# Side-chain changes in a minibinder against an archaeal cupin

A loop tryptophan near the C terminus marks the binding site on the cupin domain-containing protein of a Candidatus Woesearchaeota archaeon. The binder is a helical minibinder of 66 residues. Binding outcomes are computed from predicted structures; neither is measured.

Target sequence: MKKLSLSELNFEERYTYVKNIPFDEKDLNCKGSKFQIVKFKPQTNIKPHYHKKTNEIFYILKGNGAIILNNIKFRCKPDDFFLCEPNDVHEFVNDTNEEFVILIFKTNEEEGDMYWV

Starting binder: QEEVRREIERLIEEYPDSEDDLYGAVQYELERLRRQGKLSPAEVEELYRWAQEQFRERLARRKANQ

This is the structural model for those sequences.
Amino acid sequence: MKKLSLSELNFEERYTYVKNIPFDEKDLNCKGSKFQIVKFKPQTNIKPHYHKKTNEIFYILKGNGAIILNNIKFRCKPDDFFLCEPNDVHEFVNDTNEEFVILIFKTNEEEGDMYWV
Amino acid sequence: QEEVRREIERLIEEYPDSEDDLYGAVQYELERLRRQGKLSPAEVEELYRWAQEQFRERLARRKANQ
Repeated sequence: MKKLSLSELNFEERYTYVKNIPFDEKDLNCKGSKFQIVKFKPQTNIKPHYHKKTNEIFYILKGNGAIILNNIKFRCKPDDFFLCEPNDVHEFVNDTNEEFVILIFKTNEEEGDMYWV
Repeated sequence: QEEVRREIERLIEEYPDSEDDLYGAVQYELERLRRQGKLSPAEVEELYRWAQEQFRERLARRKANQ
């Protein structure tokens, strides 16, 4: 059993965002799974990309950035959440002056399963 | 452009745990240099595609060595 709060996490620099992985596949006993928190810096974005096997859940913890899924733009607010399935083209945009904080849960992740658009 | 290519190669070597992290880092560096006037939009696109090729080559080499 493990209990954590966001305030306890040490986020690592990833340029566009900072990231922490509270629980990985060893904690979850499931290969290809990750429970991670990503904080997008103000005025940053991640260009469109997709996966052929990986599923992702995006749960919005803070901020009002946008997620574009298959060319549909969703303005986000806290407690919105999304299922991103294989072949769903997705893009993250933080066009605000505040952080955009997202819980990203992945399953079926494999090396090489990211396709740049 | 040669200096930028070496920086991208360094980023590829430093990011072992996620392709998403590499993708974001490459974008960030290229956009930073474009905003500073050091790269044109065409150069950013060229380097973006080149970075993708370098990463795919790294994966292929690693699989061949397993």

The site comprises target R14 to K19, target N45 to H49, target K106 and the target loop from E111 to W116. Residues belong to the binder unless marked as the target's. Each trial is compared with its parent, the best design so far.

## Aromatic contacts across the site

In trial 1, introducing Y to A at position 28 and Y to V at position 48 is predicted to lower binding sharply. Y28 lies against target Y15, and Y48 against target K47 and W116. The variant has no reliable placement, perhaps because small side chains cannot replace these rings, and is dropped.

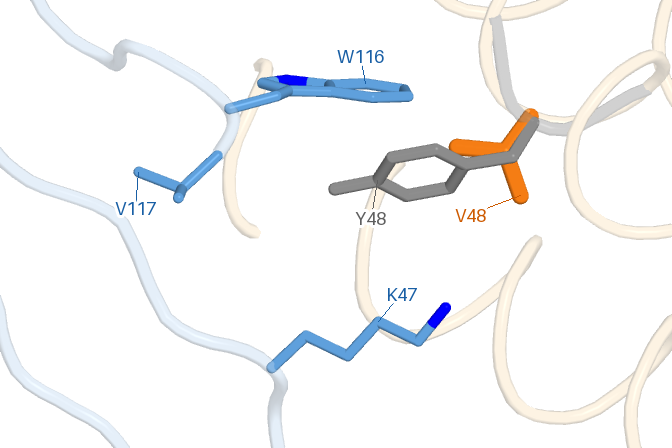
Y to V at position 48, overlaid on the parent's pose near target K47 and W116, with the old side chain gray, the new orange and target residues blue. In every panel, a dashed line is a polar contact in that particular model; a bond that most other predictions lack is treated as absent in the text.

Trial 2 combines L to A at position 11, Y to L at 15, A to N at 25 and E to D at 29. Owing to these changes, the modelled complex weakens greatly. The parent's L11 and A25 meet target Y15, while its own Y15 meets target R14. That packing may be disturbed, but the new contacts are uncertain.

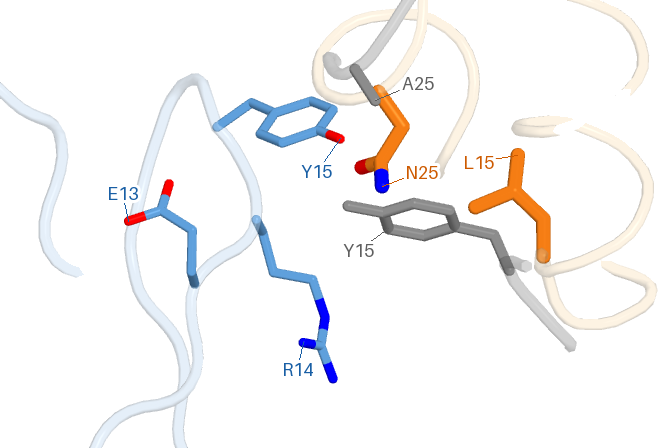
A to N at position 25 and Y to L at 15, overlaid on the parent's pose near target R14 and Y15.

With L to F at position 11, Y to R at 23, Q to Y at 27 and R to S at 56, trial 3's predicted affinity comes out far behind. Y23, Q27 and R56 all hydrogen-bond to target backbone in the parent. Replacing them together may explain why no dependable complex emerges.

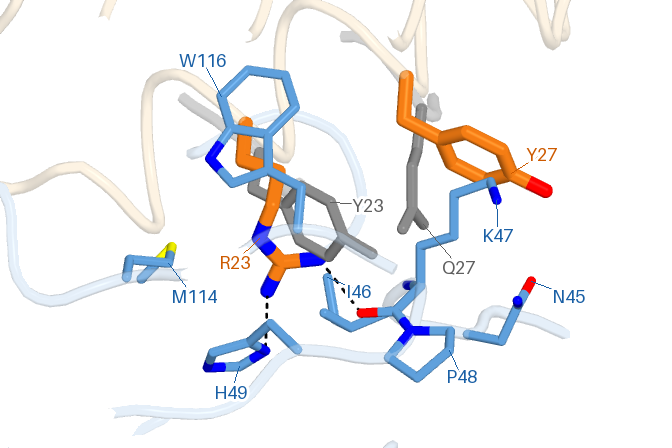
Y to R at position 23 and Q to Y at 27, near target K47 and W116.

In trial 4, the predicted effect of D to E at position 17 and Y to F at 48 is an improvement. F48 keeps a ring against target W116 without the hydroxyl, while position 17 loses its salt bridge to target R14. E19 gains packing with target W116, and Q27 a hydrogen bond to target N45, which may compensate. Both changes carry forward.

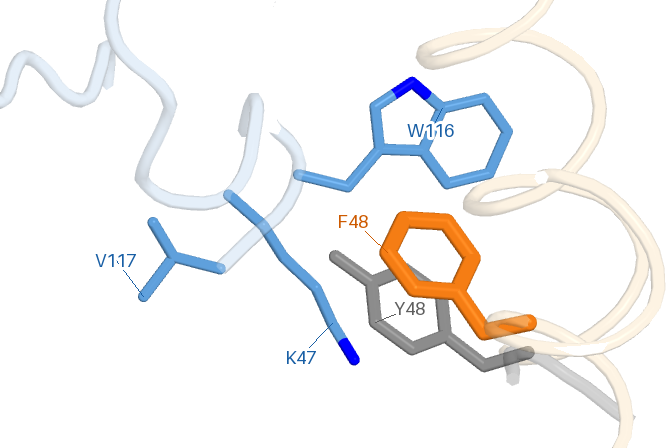
Y to F at position 48, beside target K47 and W116.

## The target's C-terminal loop and neighboring surface

In trial 5, introducing E to Q at position 19, A to Q at 51, R to F at 56 and K to R at 63 is expected to raise binding. Q19 trades contact with target W116 for hydrogen bonds to the backbone of target G112, D113 and M114; an amide can donate where a carboxylate cannot. Q51 hydrogen-bonds to target W116, and R63 to the backbone of target E111. F56 gives up arginine's backbone bonds but covers target G112 and Y115. This variant becomes the parent.

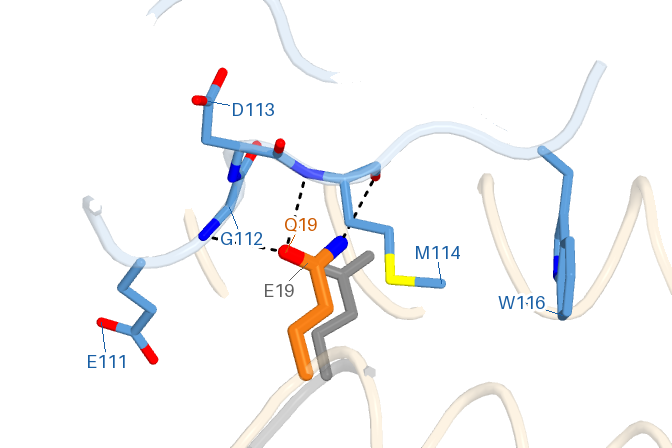
E to Q at position 19, beside target G112, D113 and M114.

Trial 6 makes D to N at position 20, G to P at 24, Q to Y at 27 and F to I at 48, and the predicted complex weakens severely. No trustworthy pose remains. D20's salt bridges to target K19 and K106 require its charge, and proline may distort helix 2.

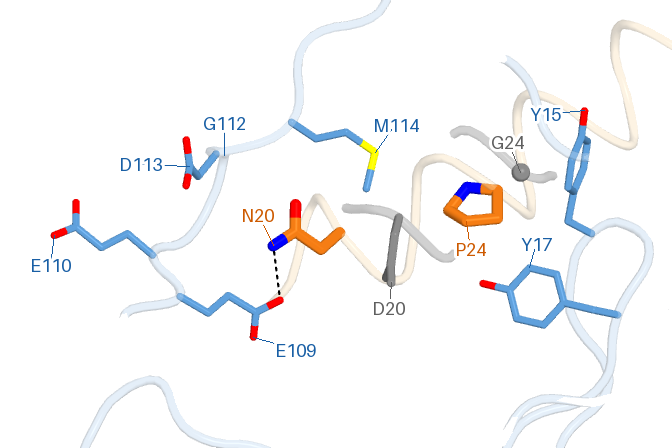
D to N at position 20 and G to P at 24, near target Y17 and M114.

With S to T at position 18, Y to D at 28, F to K at 48 and Q to Y at 51, trial 7's computed affinity falls far behind. Its placement is unresolved. Charges replace the rings that meet target Y15 and W116, and K48 might also repel target K47.

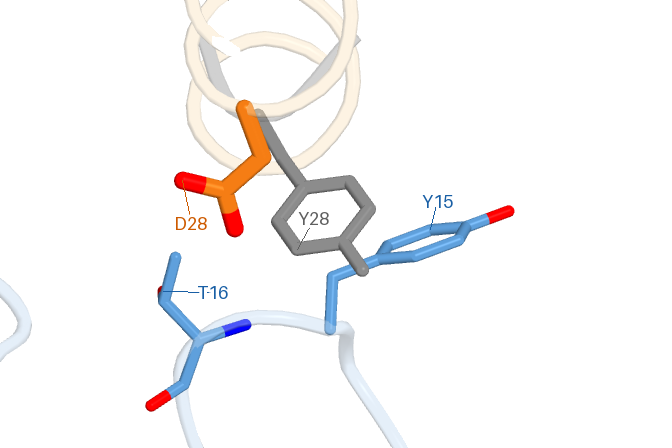
Y to D at position 28, overlaid on the parent's pose near target Y15 and T16.

In trial 8, the predicted effect of Q to M at position 51, F to W at 55, F to L at 56 and L to V at 59 is a large reduction in binding. M51 loses the hydrogen bond to target W116, and L56 leaves target Y115. W55 only grazes the loop, though V59 still meets target E111. Poorer coverage of the loop is a plausible cause.

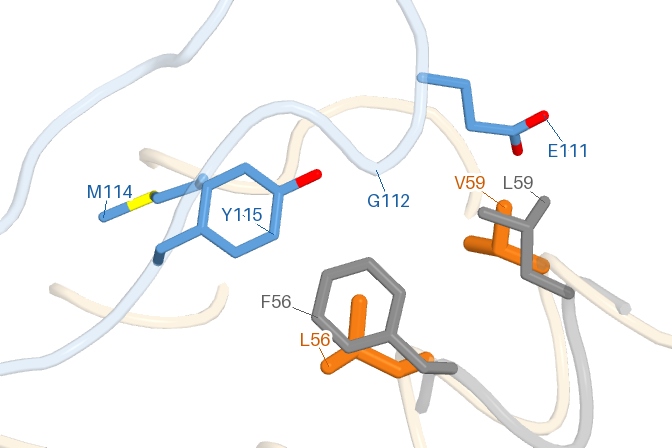
F to L at position 56 and L to V at 59, near target E111, G112 and Y115.

## Helix 2 and the target's basic patch

In trial 9, introducing D to S at position 20, G to A at 24, E to F at 29 and F to Y at 55 is predicted to raise binding. S20 stays against target M114 but forfeits the salt bridges to target K19 and K106. A24 adds a methyl group against target Y17 and may steady the helix. Y55 settles onto target G112, while F29 makes no lasting contact. All four changes are kept, with no way to divide the credit.

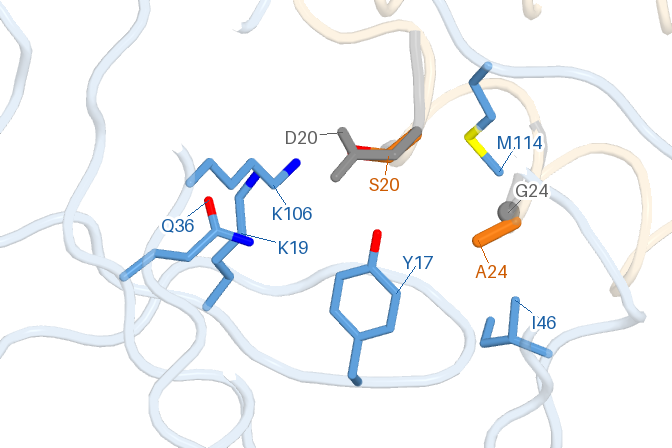
D to S at position 20 and G to A at 24, near target Y17, K19 and K106.

In trial 10, owing to D to E at position 21 and A to K at 25, the modelled complex weakens greatly. E21 retains the salt bridge to target R14 but loses both the bridge to target K19 and the hydrogen bond to target Y17. K25 still meets target Y15. The longer acid may fit poorly despite its identical charge.

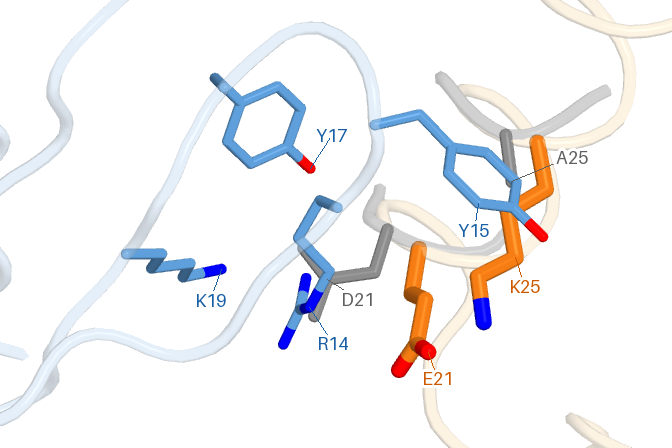
D to E at position 21 and A to K at 25, near target R14, Y15 and K19.

With P to A at position 16, D to N at 21, A to S at 25 and L to F at 59, trial 11's predicted affinity comes out far behind. Positions 16, 25 and 59 keep their partners. Neutral N21 rests against target Y15 without aspartate's salt bridges or hydrogen bond, suggesting that charge matters alongside length.

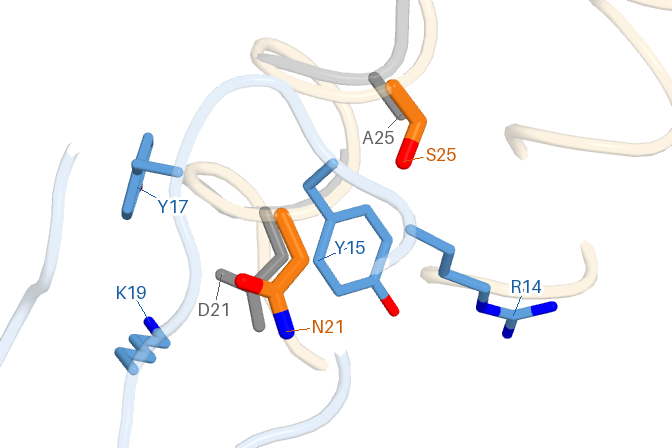
D to N at position 21 and A to S at 25, near target R14, Y15 and K19.

In trial 12, the computed effect of S to D at position 20, F to Y at 48, Q to A at 51 and F to H at 56 is a steep reduction in binding. D20 regains the bridge to target K106 but sits near the like charge of target E109. Y48 keeps its partners, A51 swaps a hydrogen bond for packing with target W116, and H56 leaves target Y115 while bonding to target M114's backbone. The losses apparently outweigh the gains.

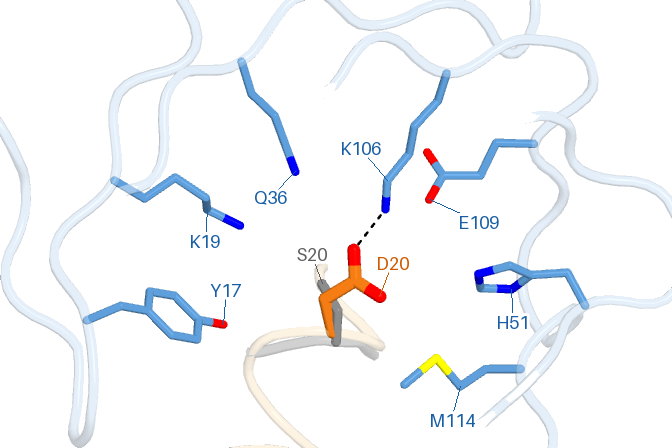
S to D at position 20, near target K106 and E109.

In trial 13, introducing S to F at position 20, D to L at 21, Y to N at 23 and Y to M at 55 is expected to lower binding drastically. The variant cannot be placed reliably. Leucine cannot form D21's salt bridges, and asparagine probably cannot reproduce Y23's packing against target M114 and W116.

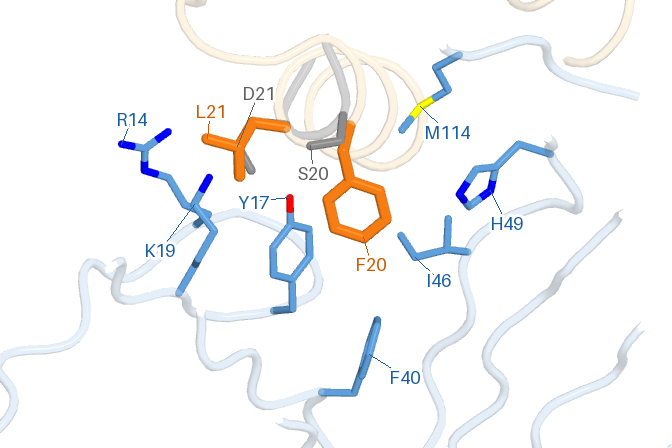
S to F at position 20 and D to L at 21, near target R14, K19 and M114.

## Helices 2 and 3 around target W116

In trial 14, owing to Q to G at position 51 and F to N at 56, the predicted complex weakens greatly. The changes remove the amide bonded to target W116 and the ring against target Y115, and no clear binding arrangement results. Glycine may also loosen helix 3.

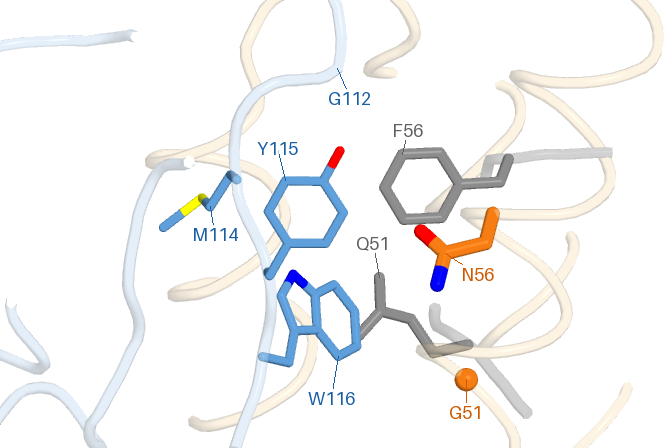
F to N at position 56 and Q to G at 51, near target Y115 and W116.

With Q to G at position 51 and Y to W at 55, trial 15's modelled affinity trails far behind. G51 only brushes target W116, and W55 loosens contact with target G112. Y23 gains contacts with target I46 and K47, which apparently do not compensate.

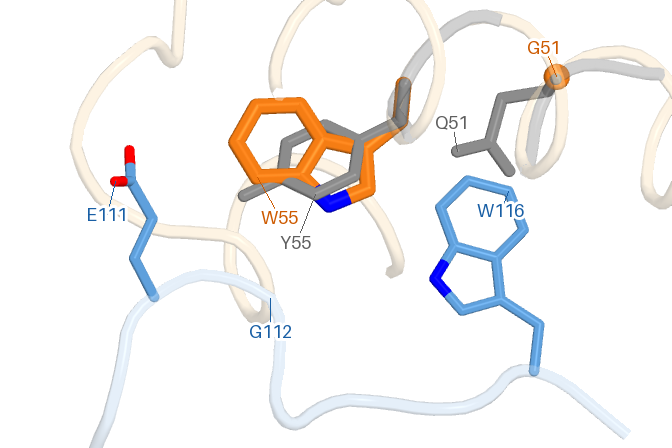
Y to W at position 55 and Q to G at 51, near target G112 and W116.

In trial 16, the predicted effect of Q to T at position 27 and F to H at 56 is a large reduction in binding. H56 keeps phenylalanine's partners, but T27 loses the hydrogen bonds to target N45 and K47 and the packing with target I46. Threonine is probably too short. Q51's bond to target W116 also disappears.

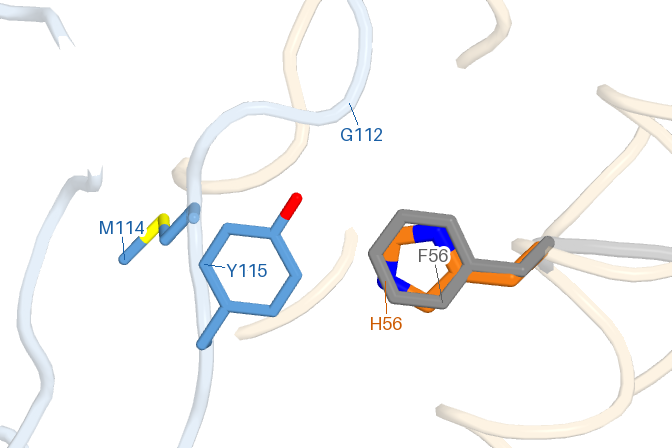
F to H at position 56, beside target G112 and Y115.

In trial 17, introducing E to D at position 17, Q to E at 36, Q to V at 51 and E to D at 53 is predicted to raise binding. V51 replaces the hydrogen bond to target W116 with nonpolar packing, and V26 now meets that ring too. This may explain the gain, although the other changed positions, which lack steady target contacts, could act indirectly. The variant becomes the parent.

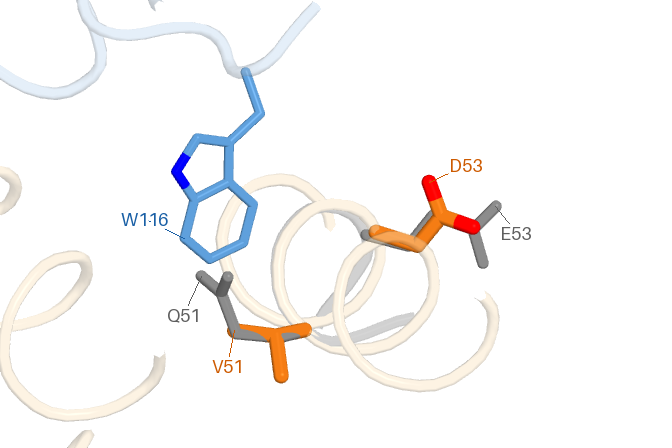
Q to V at position 51 and E to D at 53, with target W116.

Trial 18 combines E to Q at position 9, Y to L at 23, F to Y at 48 and F to Y at 56, and the modelled complex weakens sharply. Q9 stays clear of the target, L23 and Y48 keep the old partners, and Y56 adds hydrogen bonds to target backbone. V26 loses target W116, but the contacts do not readily explain so large a drop.

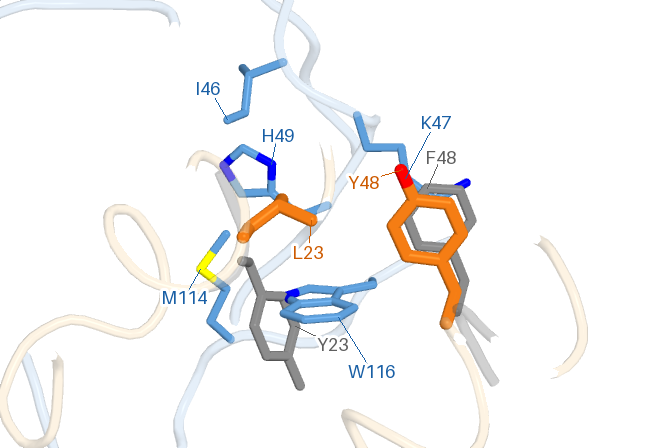
Y to L at position 23 and F to Y at 48, near target K47, M114 and W116.

With R to S at position 10, Q to R at 27, F to L at 48 and F to I at 56, trial 19's predicted affinity comes out far behind. No credible pose is found, possibly because Q27's hydrogen bonds and the rings against target W116 and Y115 are removed together.

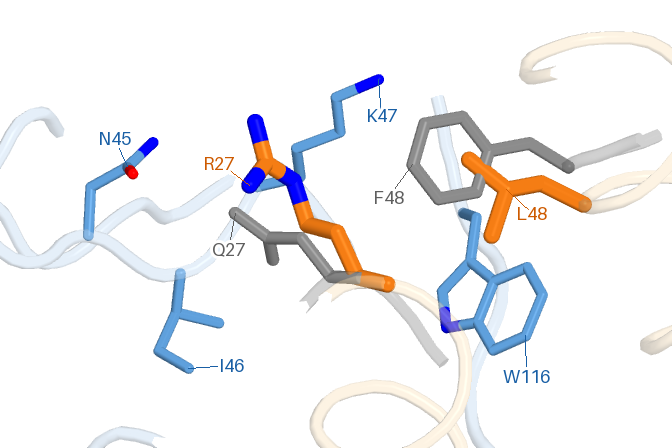
Q to R at position 27 and F to L at 48, near target N45, K47 and W116.

## The whole interface

The best design is that of trial 17, which carries forward trials 4, 5 and 9 except at positions 17 and 51. It is predicted to bind far better than the starting binder.

Final binder: QEEVRREIERLIEEYPDSQSDLYAAVQYFLERLRREGKLSPAEVEELFRWVQDQYFERLARRRANQ

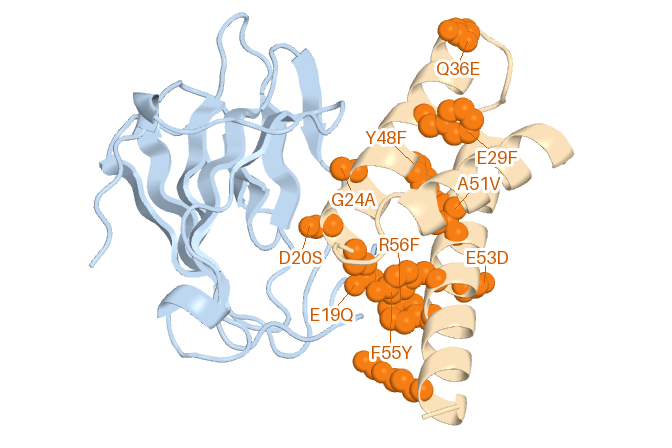
The final complex, with the target pale blue, the binder pale orange and side chains that differ from the start as orange spheres.

The predictions favor a largely nonpolar surround for target W116, built from Y23, V26, F48 and V51. Along the rest of that loop they favor rings at 55 and 56 against target G112 and Y115, with Q19 and R63 hydrogen-bonding to its backbone. Elsewhere they favor a short acid at 21 for target R14, Y17 and K19, a long amide at 27 for target N45 and K47, small neutral residues at 20 and 24, and a ring at 28 for target Y15.

Because every trial combines changes, these preferences are inferences. The predictions argue against lengthening or neutralizing D21, replacing Q27, removing the rings at 23, 28, 48 or 56, and placing proline at 24 or glycine at 51.